The target was the bacterial tRNA (cytidine/uridine-2'-O-)-methyltransferase TrmJ, possibly a single domain of it.

Target sequence: MLLNQIQIILIETSHSGNIGSAARAMKTMGLSRLRLVAPKQAIDEQAIALAAGAKDVLDNVQIYADIDSAIADCQLVIGTSARLRYLQNSLVEPRQCGKLAIQRAEQGKVAIVFGRERVGLTNEELLKCHYHLNFPTNPDYGSLNLAMAVQLACYELRMAWLDLQEKTDIQPLAEYPTSEALEHFFAHTERLYKELGFIRNEAVMLKLRRLYQRAELETNELNLLRGMLTAVEKYSLKQKND

Starting binder, a 67-residue minibinder: SETPEEIVERLLRKLERAGTVEEYIDLFEEVLDYMDILDSIVVIAIAHAVFINYAKARRREEAEEAQ

Structure prediction before any mutation:
């Protein structure tokens, strides 16, 4: 089922009731894949009560120590953000998010990541995302409960999924690298650039991460970039050994 | 204001005229400053060309210092 390719990920959720309510929101829309990163409370009686008929979503939950492990196998990562102006070029609204996620679910796993109730996702976490999802709430009172945000995202996923069932797929399928493959490339790039003296500070690497995420590299493009990186590495280090 | 094409032409001329490791480091950072204006593929391509030329310049300077 295509909706099973979509992972709902909650980062450091403070209240078990929000986990239960999120599971219920997911199941009402046909989502079942819940991942938790370092939740502040265990899944307890309150979570189970608020999940109601969605207890099976909680029973199959996967728990991770950090965001990197939780998104490692995902080929599209969408993070929720309340901060709009810094990230306008990567922004999606909920309807666009639903359409994008369903289209990409045909080619691999999609992560939709929600942050902590009070502070959301950190800048570091957002830099690991291809797109940033913003809910256009009332600016005079924009506080959106975590489970309600999950419900809105899941509703748009369901609408996009229903629309897809009425259409034939006429677009060629592209192949995208996993988040883990991208992180290996970033680590290799940073190590080599620092070793060769090409970069001197972390700000350059943050710009490079943003650039490559915006490009939405296909697997073949990533492989090309890795090959070019390795060729320069061999050129630069081979001289030293010879 | 400059068009994207004019920016690329200017950056490529700077790349052609550069010769020192310091010049390539400065140019690399300048190229990244255009990531919100230029197509990402174009920025990546120019940035890699700068890096390749940096590696050549670095090797040349190391050889000269060994003399």
């Amino acid at each position: 089922m295509l909706l099973n390719q979509i992972q709902i990920i909650l980062i450091e959720t403070s209240h078990s009731g929000n986990i239960g309510s999120a599971a219920r929101a997911m199941k009402t829309m046909g989502l079942s894949r819940l991942r938790l990163v370092a939740p502040k409370q265990a899944i307890d009686e309150q979570a189970i009560a608020l999940a109601a008929g969605a207890k099976d979503v909680l029973d199959n939950v996967q728990i991770y120590a950090d965001i990197d492990s939780a998104i490692a196998d995902c080929q599209l990562v969408i993070g929720t953000s309340a901060r709009l102006r810094y990230l306008q070029n990567s922004l999606v609204e909920p309807r666009q998010c639903g359409k994008l996620a369903i289209q990409r679910a045909e080619q691999g796993k999609v992560a939709i990541v929600f942050g902590r109730e009070r502070v959301g996702l950190t800048n570091e976490e957002l830099l690991k995302c291809h797109y940033h999802l913003n809910f256009p709430t009332n600016p005079d009172y924009g506080s959106l409960n975590l489970a309600m945000a999950v419900q809105l995202a899941c509703y748009e996923l369901r609408m996009a999924w229903l629309d897809l069932q009425e259409k034939t797929d006429i677009q060629p399928l592209a192949e995208y690298p996993t988040s883990e493959a991208l992180e290996h490339f970033f680590a290799h790039t940073e190590r080599l650039y620092k070793e060769l003296g090409f970069i001197r500070n972390e700000a350059v690497m943050l710009k490079l991460r943003r650039l490559y995420q915006r490009a939405e590299l296909e697997t073949n493009e990533l492989n090309l970039l890795r090959g070019m990186l390795t060729a320069v590495e061999k050129y630069s280090l081979k001289q030293k050994n010879d | 204001s400059e068009t994207p094409e004019e920016i690329v032409e200017r950056l490529l001329r700077k790349l052609e005229r550069a010769g020192t490791v310091e010049e390539y480091i400065d140019l690399f950072e300048e190229v990244l400053d255009y990531m919100d204006i230029l197509d990402s593929i174009v920025v990546i391509a120019i940035a890699h060309a700068v890096f390749i030329n940096y590696a050549k310049a670095r090797r040349r300077e190391e050889a000269e210092e060994a003399q």

All structures and outcomes described here were computed by a structure prediction model, and none has been tested by experiment.

Trial 1 combined E29P + S40Q, the first mutation in helix 2 of the binder and the second in helix 3. Predicted affinity was essentially unchanged, and the starting design remained the running best. Binder residue 29 made only marginal contact with target Val204, as glutamate and as proline alike. At position 40, the serine had rested on target Ala215, and the longer glutamine also reached target Leu211 and Arg214. Elsewhere, binder Met35 gained a contact with target Arg210, while binder Lys56 lost its contact with target Tyr235. The broader reach of Gln40 brought no predicted gain, perhaps because a long, flexible polar side chain gives up freedom when it settles on a surface.

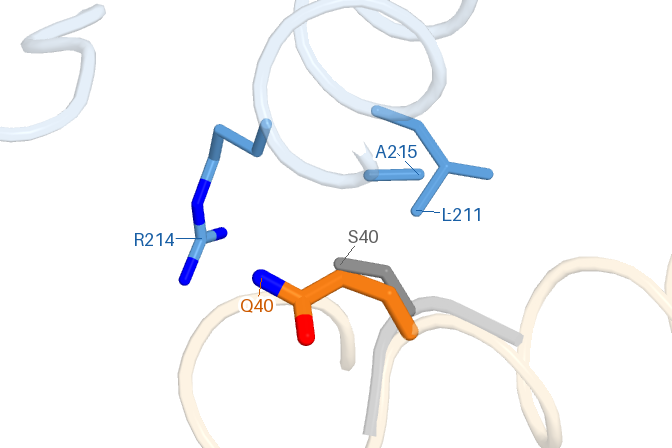
Close-up of S40Q with target residues Leu211, Arg214 and Ala215; the old side chain is gray, the new one orange and the target's residues blue. In every panel, a dashed line is a polar contact in that particular model; some don't hold up in repeat predictions, and the text doesn't count them.

Trial 2 paired L32M in helix 2 with V43Y in helix 3. Together they were predicted to impair binding severely, so the running best did not change. In the starting design, binder Leu32 lay against target Lys207 and Leu208, and binder Val43 touched target Leu211. With both mutations present, the model could no longer place either residue reliably at the interface. Tyrosine is much bulkier than valine and may not have fitted beside Leu211, but the two mutations were made together and their effects cannot be separated.

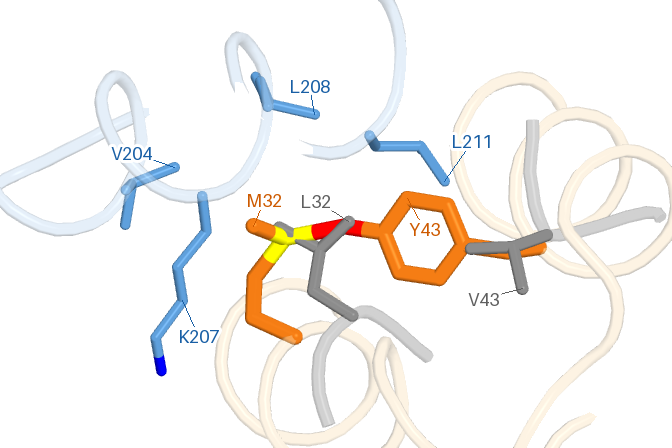
Close-up of L32M + V43Y with target residues Val204, Lys207, Leu208 and Leu211.

Trial 3 was the single mutation Y54E in helix 3. Predicted affinity was far lower, and the starting design was kept. Binder Tyr54 had contacted target Leu196 and Phe198, and its side chain had hydrogen-bonded to the backbone of target Leu196 and Gly197. The model found no dependable placement for Glu54. The likely reason is that glutamate replaced an aromatic ring with a negative charge beside the nonpolar side chains of Leu196 and Phe198.

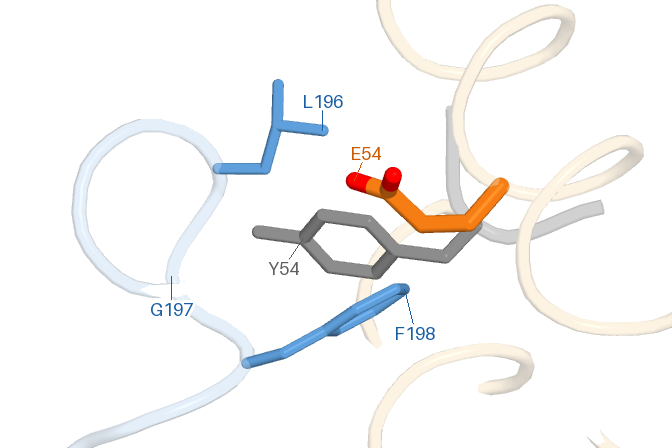
Close-up of Y54E with target residues Leu196, Gly197 and Phe198.

Trial 4 introduced R58V, one helical turn beyond Tyr54 in helix 3. Binding was predicted to be about as strong as before, and the running best stayed in place. The side chain of binder Arg58 had hydrogen-bonded to the backbone of target Leu196 and lain against that residue. Val58, shorter and uncharged, kept only a glancing contact there. Binder Met35 gained a contact with target Arg210. The arginine's hydrogen bond therefore seems to have contributed little to the predicted affinity.

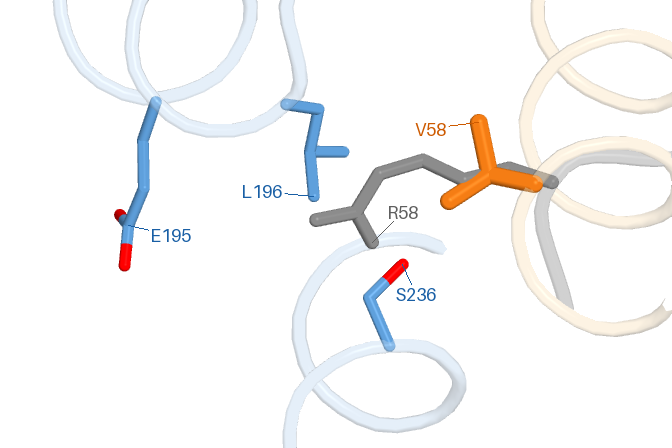
Close-up of R58V with target residues Glu195, Leu196 and Ser236.

Trial 5 joined I44N + F51M, both in helix 3. The pair was predicted to impair binding by a large margin, and it was not carried forward. Before the change, binder Ile44 sat against target Leu211 and Tyr212, while binder Phe51 was surrounded by target Leu192, Tyr193, Leu196, Phe198 and Val232. Afterwards, neither position had a trustworthy placement. Asparagine put a polar group where a nonpolar one had been, and methionine removed an aromatic ring; either change could have been costly, and the trial does not show which mattered more.

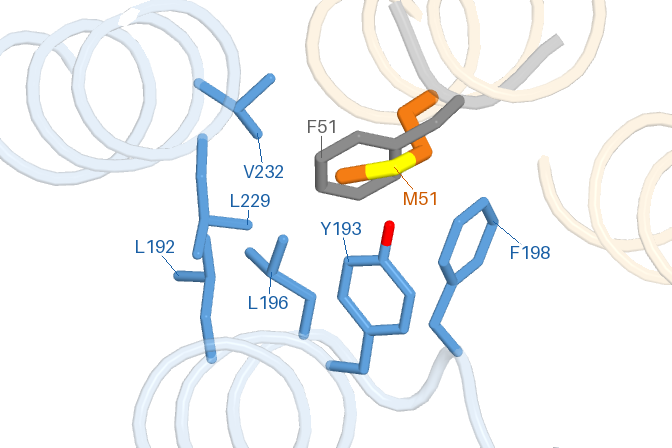
Close-up of F51M with target residues Leu192, Tyr193, Leu196, Phe198, Leu229 and Val232.

Trial 6 made V43A + A55V, a smaller side chain at one helix 3 position and a larger one at another. Predicted affinity was higher, by a clear but not dramatic step, and the double mutant became the running best. Ala43 still touched target Leu211. Val55 kept the contact that Ala55 had made with target Tyr235 and added one with target Val232. Binder Met35 also came to touch target Arg210, and binder His48 gained a hydrogen bond to target Tyr212, while binder Lys56 lost its contact with Tyr235. The added nonpolar contact at position 55 may have helped, though the gain belongs to the pair and cannot be assigned to either mutation.

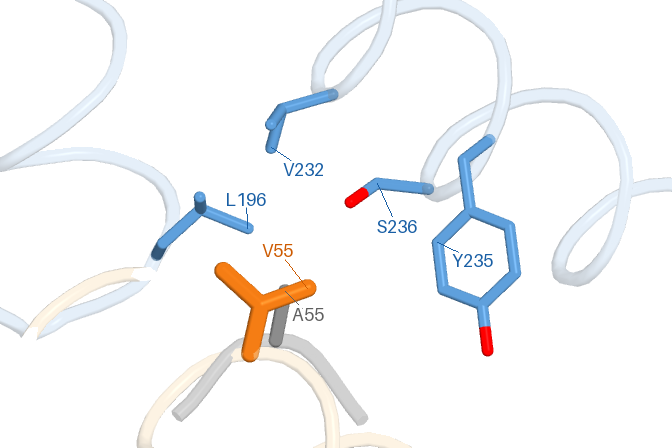
Close-up of A55V with target residues Leu196, Val232, Tyr235 and Ser236.

Trial 7 placed S40P at the beginning of helix 3, on top of the two mutations just adopted. It was predicted to improve binding greatly and became the new running best. In the previous best, binder Ser40 had hydrogen-bonded to target Arg214 and rested on target Ala215. Pro40 gave up that hydrogen bond but lay against both residues. Binder Phe28 gained a contact with target Tyr193, and binder His48 lost its contact with target Tyr212. These are modest changes, and they do not account for so large a predicted gain.

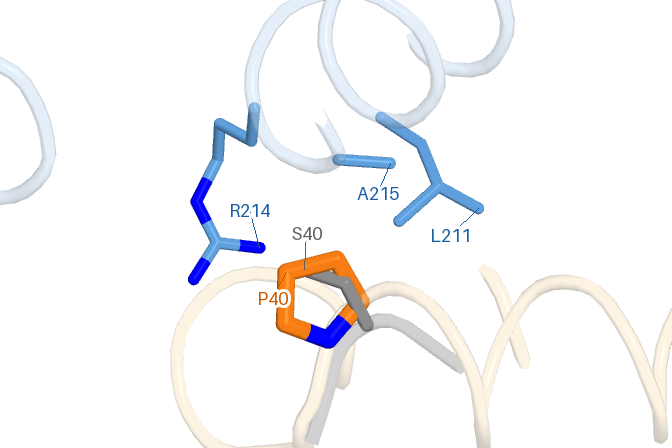
Close-up of S40P with target residues Leu211, Arg214 and Ala215.

Trial 8 changed one residue in the middle of the helix 3 contact surface, by I44T. Binding was predicted to be much weaker, and the running best was retained. Binder Ile44 had touched both target Leu211 and Tyr212; Thr44 kept only the contact with Tyr212. The hydrogen bond between binder His48 and target Tyr212 disappeared as well. A plausible explanation is that threonine, smaller and more polar than isoleucine, filled the nonpolar space beside Leu211 less well.

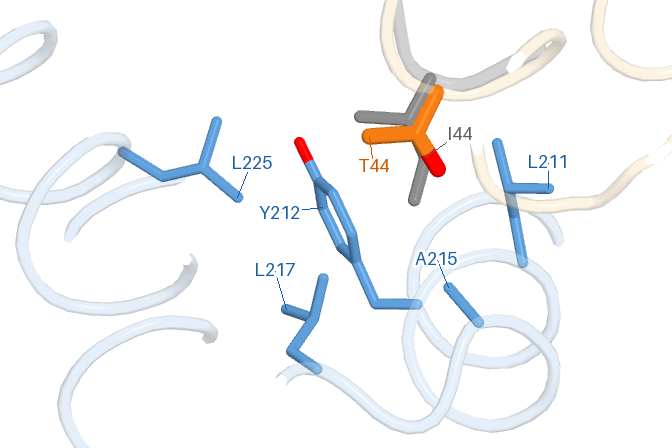
Close-up of I44T with target residues Leu211, Tyr212, Ala215, Leu217 and Leu225.

Trial 9 brought together M35Q in helix 2 and I41H near the start of helix 3. The combination was predicted to improve binding by a clear step, and it became the running best. Binder Met35 had contacted target Lys207, Arg210 and Leu211, and its backbone had hydrogen-bonded to target Arg214. Gln35 kept that backbone hydrogen bond and the contacts with Arg210 and Leu211. Its side chain also formed hydrogen bonds to Arg210 and to the backbone of Lys207 and Leu211. At position 41, isoleucine had only grazed target Ala215 and Glu221, whereas His41 settled on Ala215 and hydrogen-bonded to Glu221. A salt bridge between binder Glu29 and target Arg200 was lost. The new polar side chains probably suited this polar, charged part of the target better, but their separate contributions are unknown.

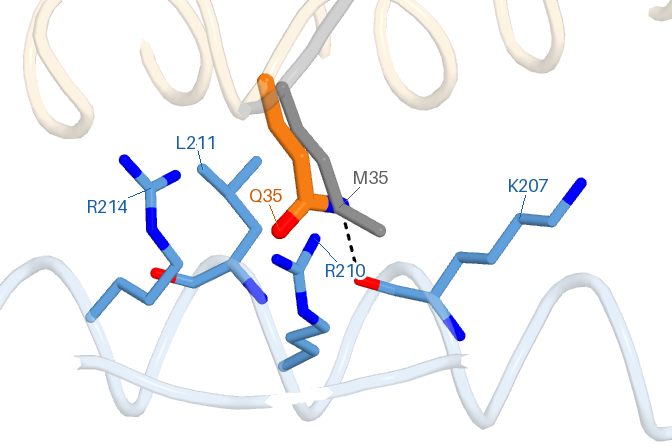
Close-up of M35Q with target residues Lys207, Arg210, Leu211 and Arg214.

Trial 10 returned to position 58 in helix 3 with R58Y. No meaningful change in affinity was predicted, so the running best stood. The arginine's side-chain hydrogen bond to the backbone of target Leu196 was lost, but Tyr58 still lay against that residue. Nearby, binder Arg59 lost a hydrogen bond to target Tyr235 and gained a contact with target Ser236. Arginine, valine and tyrosine had now all given similar predictions here, which suggests that the position is tolerant.

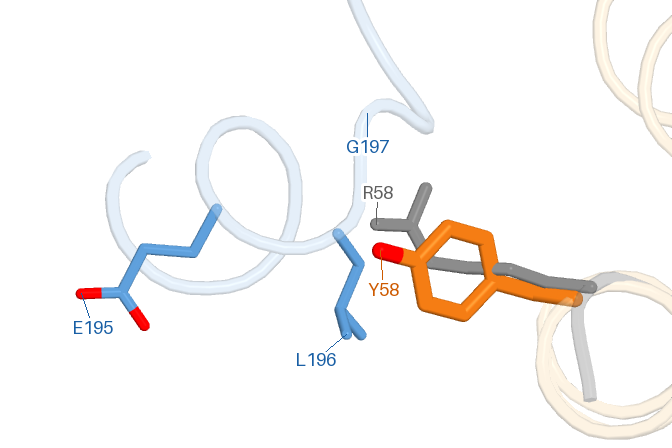
Close-up of R58Y with target residues Glu195, Leu196 and Gly197.

Trial 11 kept R58Y and added F28N in helix 2, both measured against the same running best as before. Predicted affinity again stayed level, and neither mutation was adopted. Binder Phe28 had touched target Tyr193, Phe198, Val204 and Leu208; Asn28 kept only the contact with Phe198. Tyr58 lay against target Leu196 without the arginine's hydrogen bond, and binder Arg59 again lost its hydrogen bond to target Tyr235. The absence of a predicted penalty is surprising for the loss of so much nonpolar contact, and the contacts do not explain it.

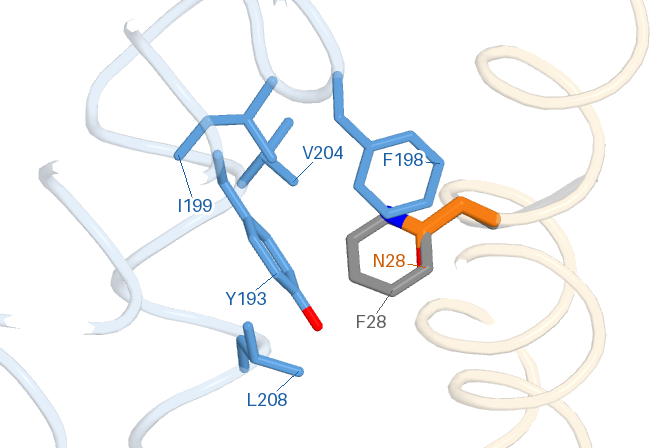
Close-up of F28N with target residues Tyr193, Phe198, Ile199, Val204 and Leu208.

Trial 12 combined I44T + Y54F, two mutations in helix 3. The result was predicted to bind about as well as the running best, which was left unaltered. As before, Thr44 lost the contact with target Leu211 and kept the one with Tyr212. Phe54 lost the tyrosine's hydrogen bonds to the backbone of target Leu196 and Gly197, along with its contact with Gly197, but stayed against Leu196 and Phe198. Binder Leu32 gained a contact with Leu211, and binder His41 exchanged its hydrogen bond to target Glu221 for one to the backbone of target Ala215. I44T had looked very harmful in an earlier background, so its predicted cost seems to depend on the rest of the binder; the contact between Leu32 and Leu211 may have compensated in part.

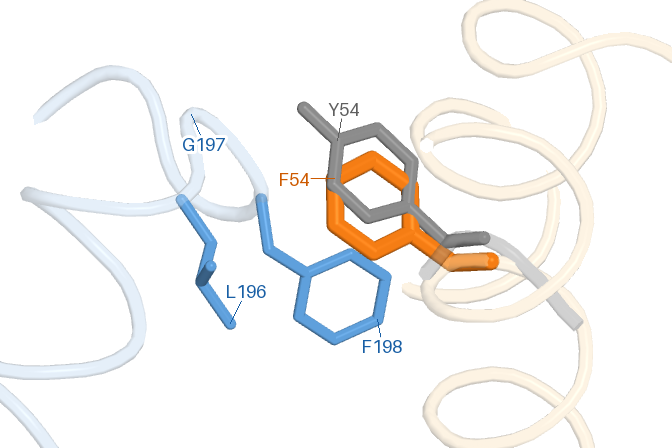
Close-up of Y54F with target residues Leu196, Gly197 and Phe198.

Trial 13 examined F28N by itself. Predicted affinity was once more nearly the same, and the running best remained as it was. Asn28 retained the contact with target Phe198 and lost those with target Tyr193, Val204 and Leu208, just as it had alongside R58Y. The phenylalanine therefore appears less important than its many contacts would suggest, at least when asparagine takes its place.

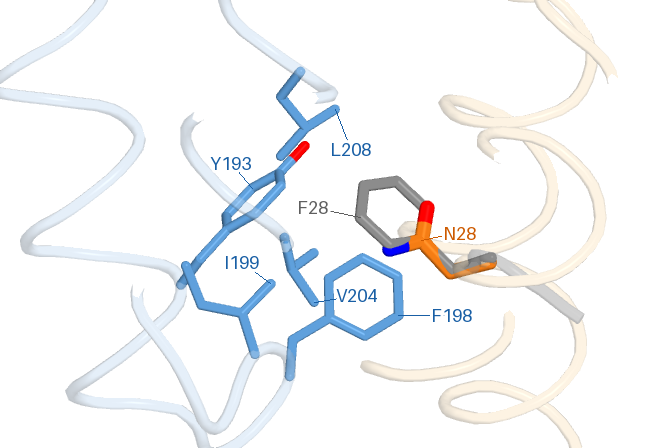
Close-up of F28N with target residues Tyr193, Phe198, Ile199, Val204 and Leu208.

Trial 14 reversed a charge in helix 3 with R59E. The model predicted no real difference in binding, and the mutation was not carried forward. Binder Arg59 had hydrogen-bonded to target Tyr235 and Gln239 and lain against both, and Glu59 did the same. Since both target residues are polar but uncharged, it is reasonable that either sign of charge was accepted.

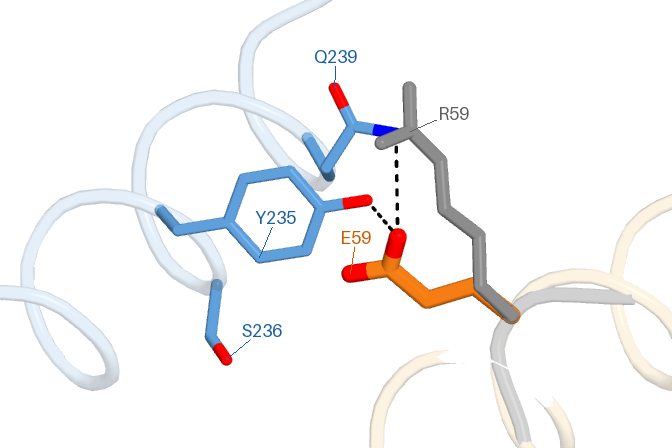
Close-up of R59E with target residues Tyr235, Ser236 and Gln239.

Trial 15 joined Y54F + R58Y, on neighboring turns of helix 3. Predicted affinity held steady, and the running best was unchanged. Phe54 kept its contacts with target Leu196 and Phe198 but lost the one with Gly197 and the hydrogen bonds to the backbone of Leu196 and Gly197. Tyr58 stayed against Leu196, again without the arginine's hydrogen bond. The nonpolar and aromatic contacts that remained may have been enough to hold this region.

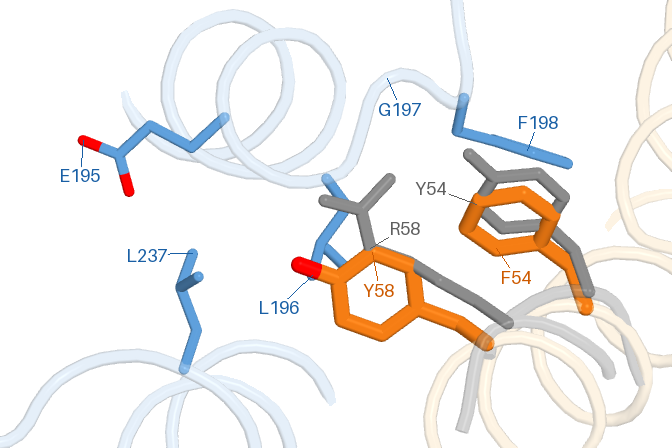
Close-up of Y54F + R58Y with target residues Glu195, Leu196, Gly197, Phe198 and Leu237.

Trial 16 paired V50T with R59E, both in helix 3. It was predicted to bind no better and no worse than the running best, which was kept. Binder Val50 had rested on target Phe198, and Thr50 only grazed it. Glu59 preserved the arginine's contacts and hydrogen bonds with target Tyr235 and Gln239. The weaker contact at position 50 carried no visible predicted cost, which suggests a minor role for that side chain.

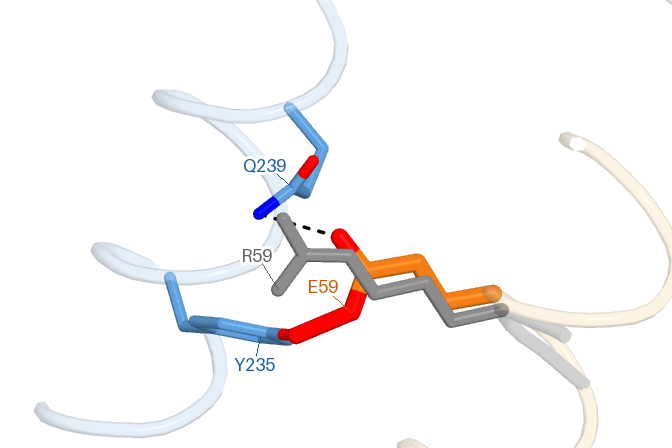
Close-up of R59E with target residues Tyr235 and Gln239.

Trial 17 consisted of I52L in helix 3. The predicted affinity hardly moved, and the running best was retained. Both the original isoleucine and the new leucine met target Val232 only at the margin. The two side chains are similar in size and equally nonpolar, so a neutral prediction is unsurprising.

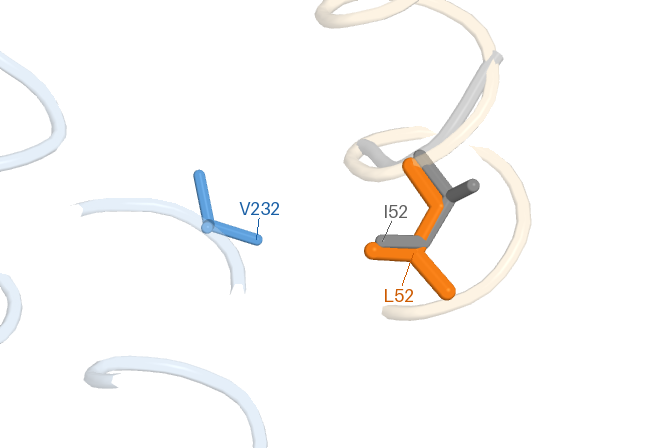
Close-up of I52L with target residue Val232.

Trial 18 made F28Y + L32R, one turn apart in helix 2. Predicted affinity fell sharply, and the mutations were rejected. Tyr28 kept only the phenylalanine's contact with target Phe198. Arg32 lost the leucine's contacts with target Lys207 and Leu208 and touched target Val204 instead. Binder Gln35 gained a contact with Lys207, and the backbone of binder Leu38 gained a hydrogen bond to target Arg214. Against this, binder Glu22 lost its salt bridge with target Arg200, binder Asp33 lost its salt bridge with Lys207, and binder Glu29 lost its contact with Val204. Adding a positive charge near Lys207 is a likely source of trouble, although F28Y was never tested separately.

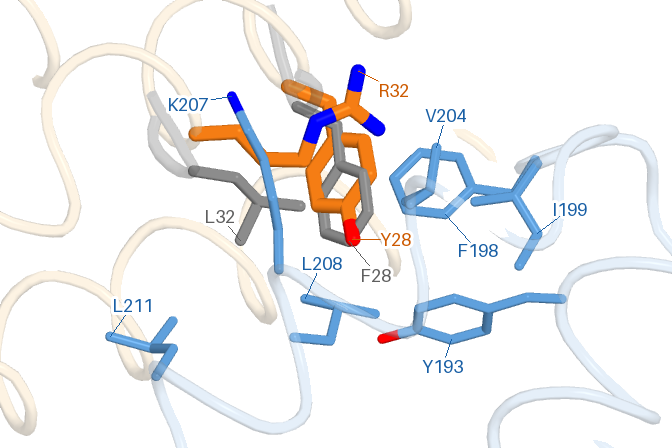
Close-up of F28Y + L32R with target residues Tyr193, Phe198, Ile199, Val204, Lys207, Leu208 and Leu211.

The overall best was therefore the design reached in trial 9, which carries M35Q + S40P + I41H + V43A + A55V. Its predicted affinity was far higher than that of the starting design, and its interface was modelled with confidence.

Final binder sequence: SETPEEIVERLLRKLERAGTVEEYIDLFEEVLDYQDILDPHVAIAIAHAVFINYVKARRREEAEEAQ

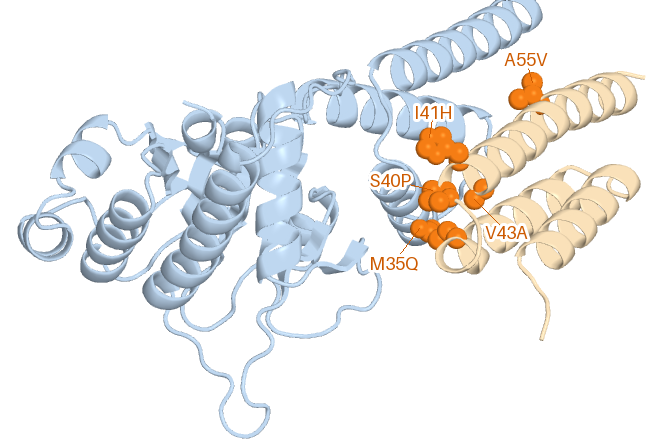
The whole final complex, with the target in pale blue, the binder in pale orange and the side chains that differ from the start shown as orange spheres.

Taken together, the predictions favor a binder that presents two helices to this target, with nonpolar side chains at the center and polar or charged ones where the target offers matching partners. Position 54 gave the clearest lesson: an aromatic residue is favored against target Leu196 and Phe198. Phenylalanine was tolerated in combination with other mutations, so the tyrosine's hydrogen bonds seem dispensable, whereas glutamate should be avoided. Phe51 fills a nonpolar pocket nearby and is best kept, though its only replacement was tested together with I44N. At position 44, isoleucine is the safer choice beside Leu211 and Tyr212; threonine was very costly in one background and tolerated in another.

In helix 2, the predictions favor leucine at position 32 and advise against arginine there, with the caution that both replacements were tested in pairs. Asp33 and Asp36 form salt bridges with target Lys207 and Arg210, so their negative charges are worth keeping, although neither was mutated. Glutamine at position 35 and histidine at position 41 are favored as a pair for their hydrogen bonds. Proline at position 40 is strongly favored, for reasons the contacts do not reveal. A small residue at position 43 and valine at position 55 are also favored as a pair, while tyrosine at position 43 is a risk.

Other positions leave more freedom. Position 58 accepted arginine, valine or tyrosine, and position 59 accepted either charge. Position 28 accepted asparagine, but tyrosine there remains doubtful because it was seen only beside L32R. Conservative changes at positions 50 and 52 made little predicted difference. Above all, the predictions warn against placing unmatched charge on the nonpolar surface around Leu196 and Phe198, or adding positive charge beside Lys207.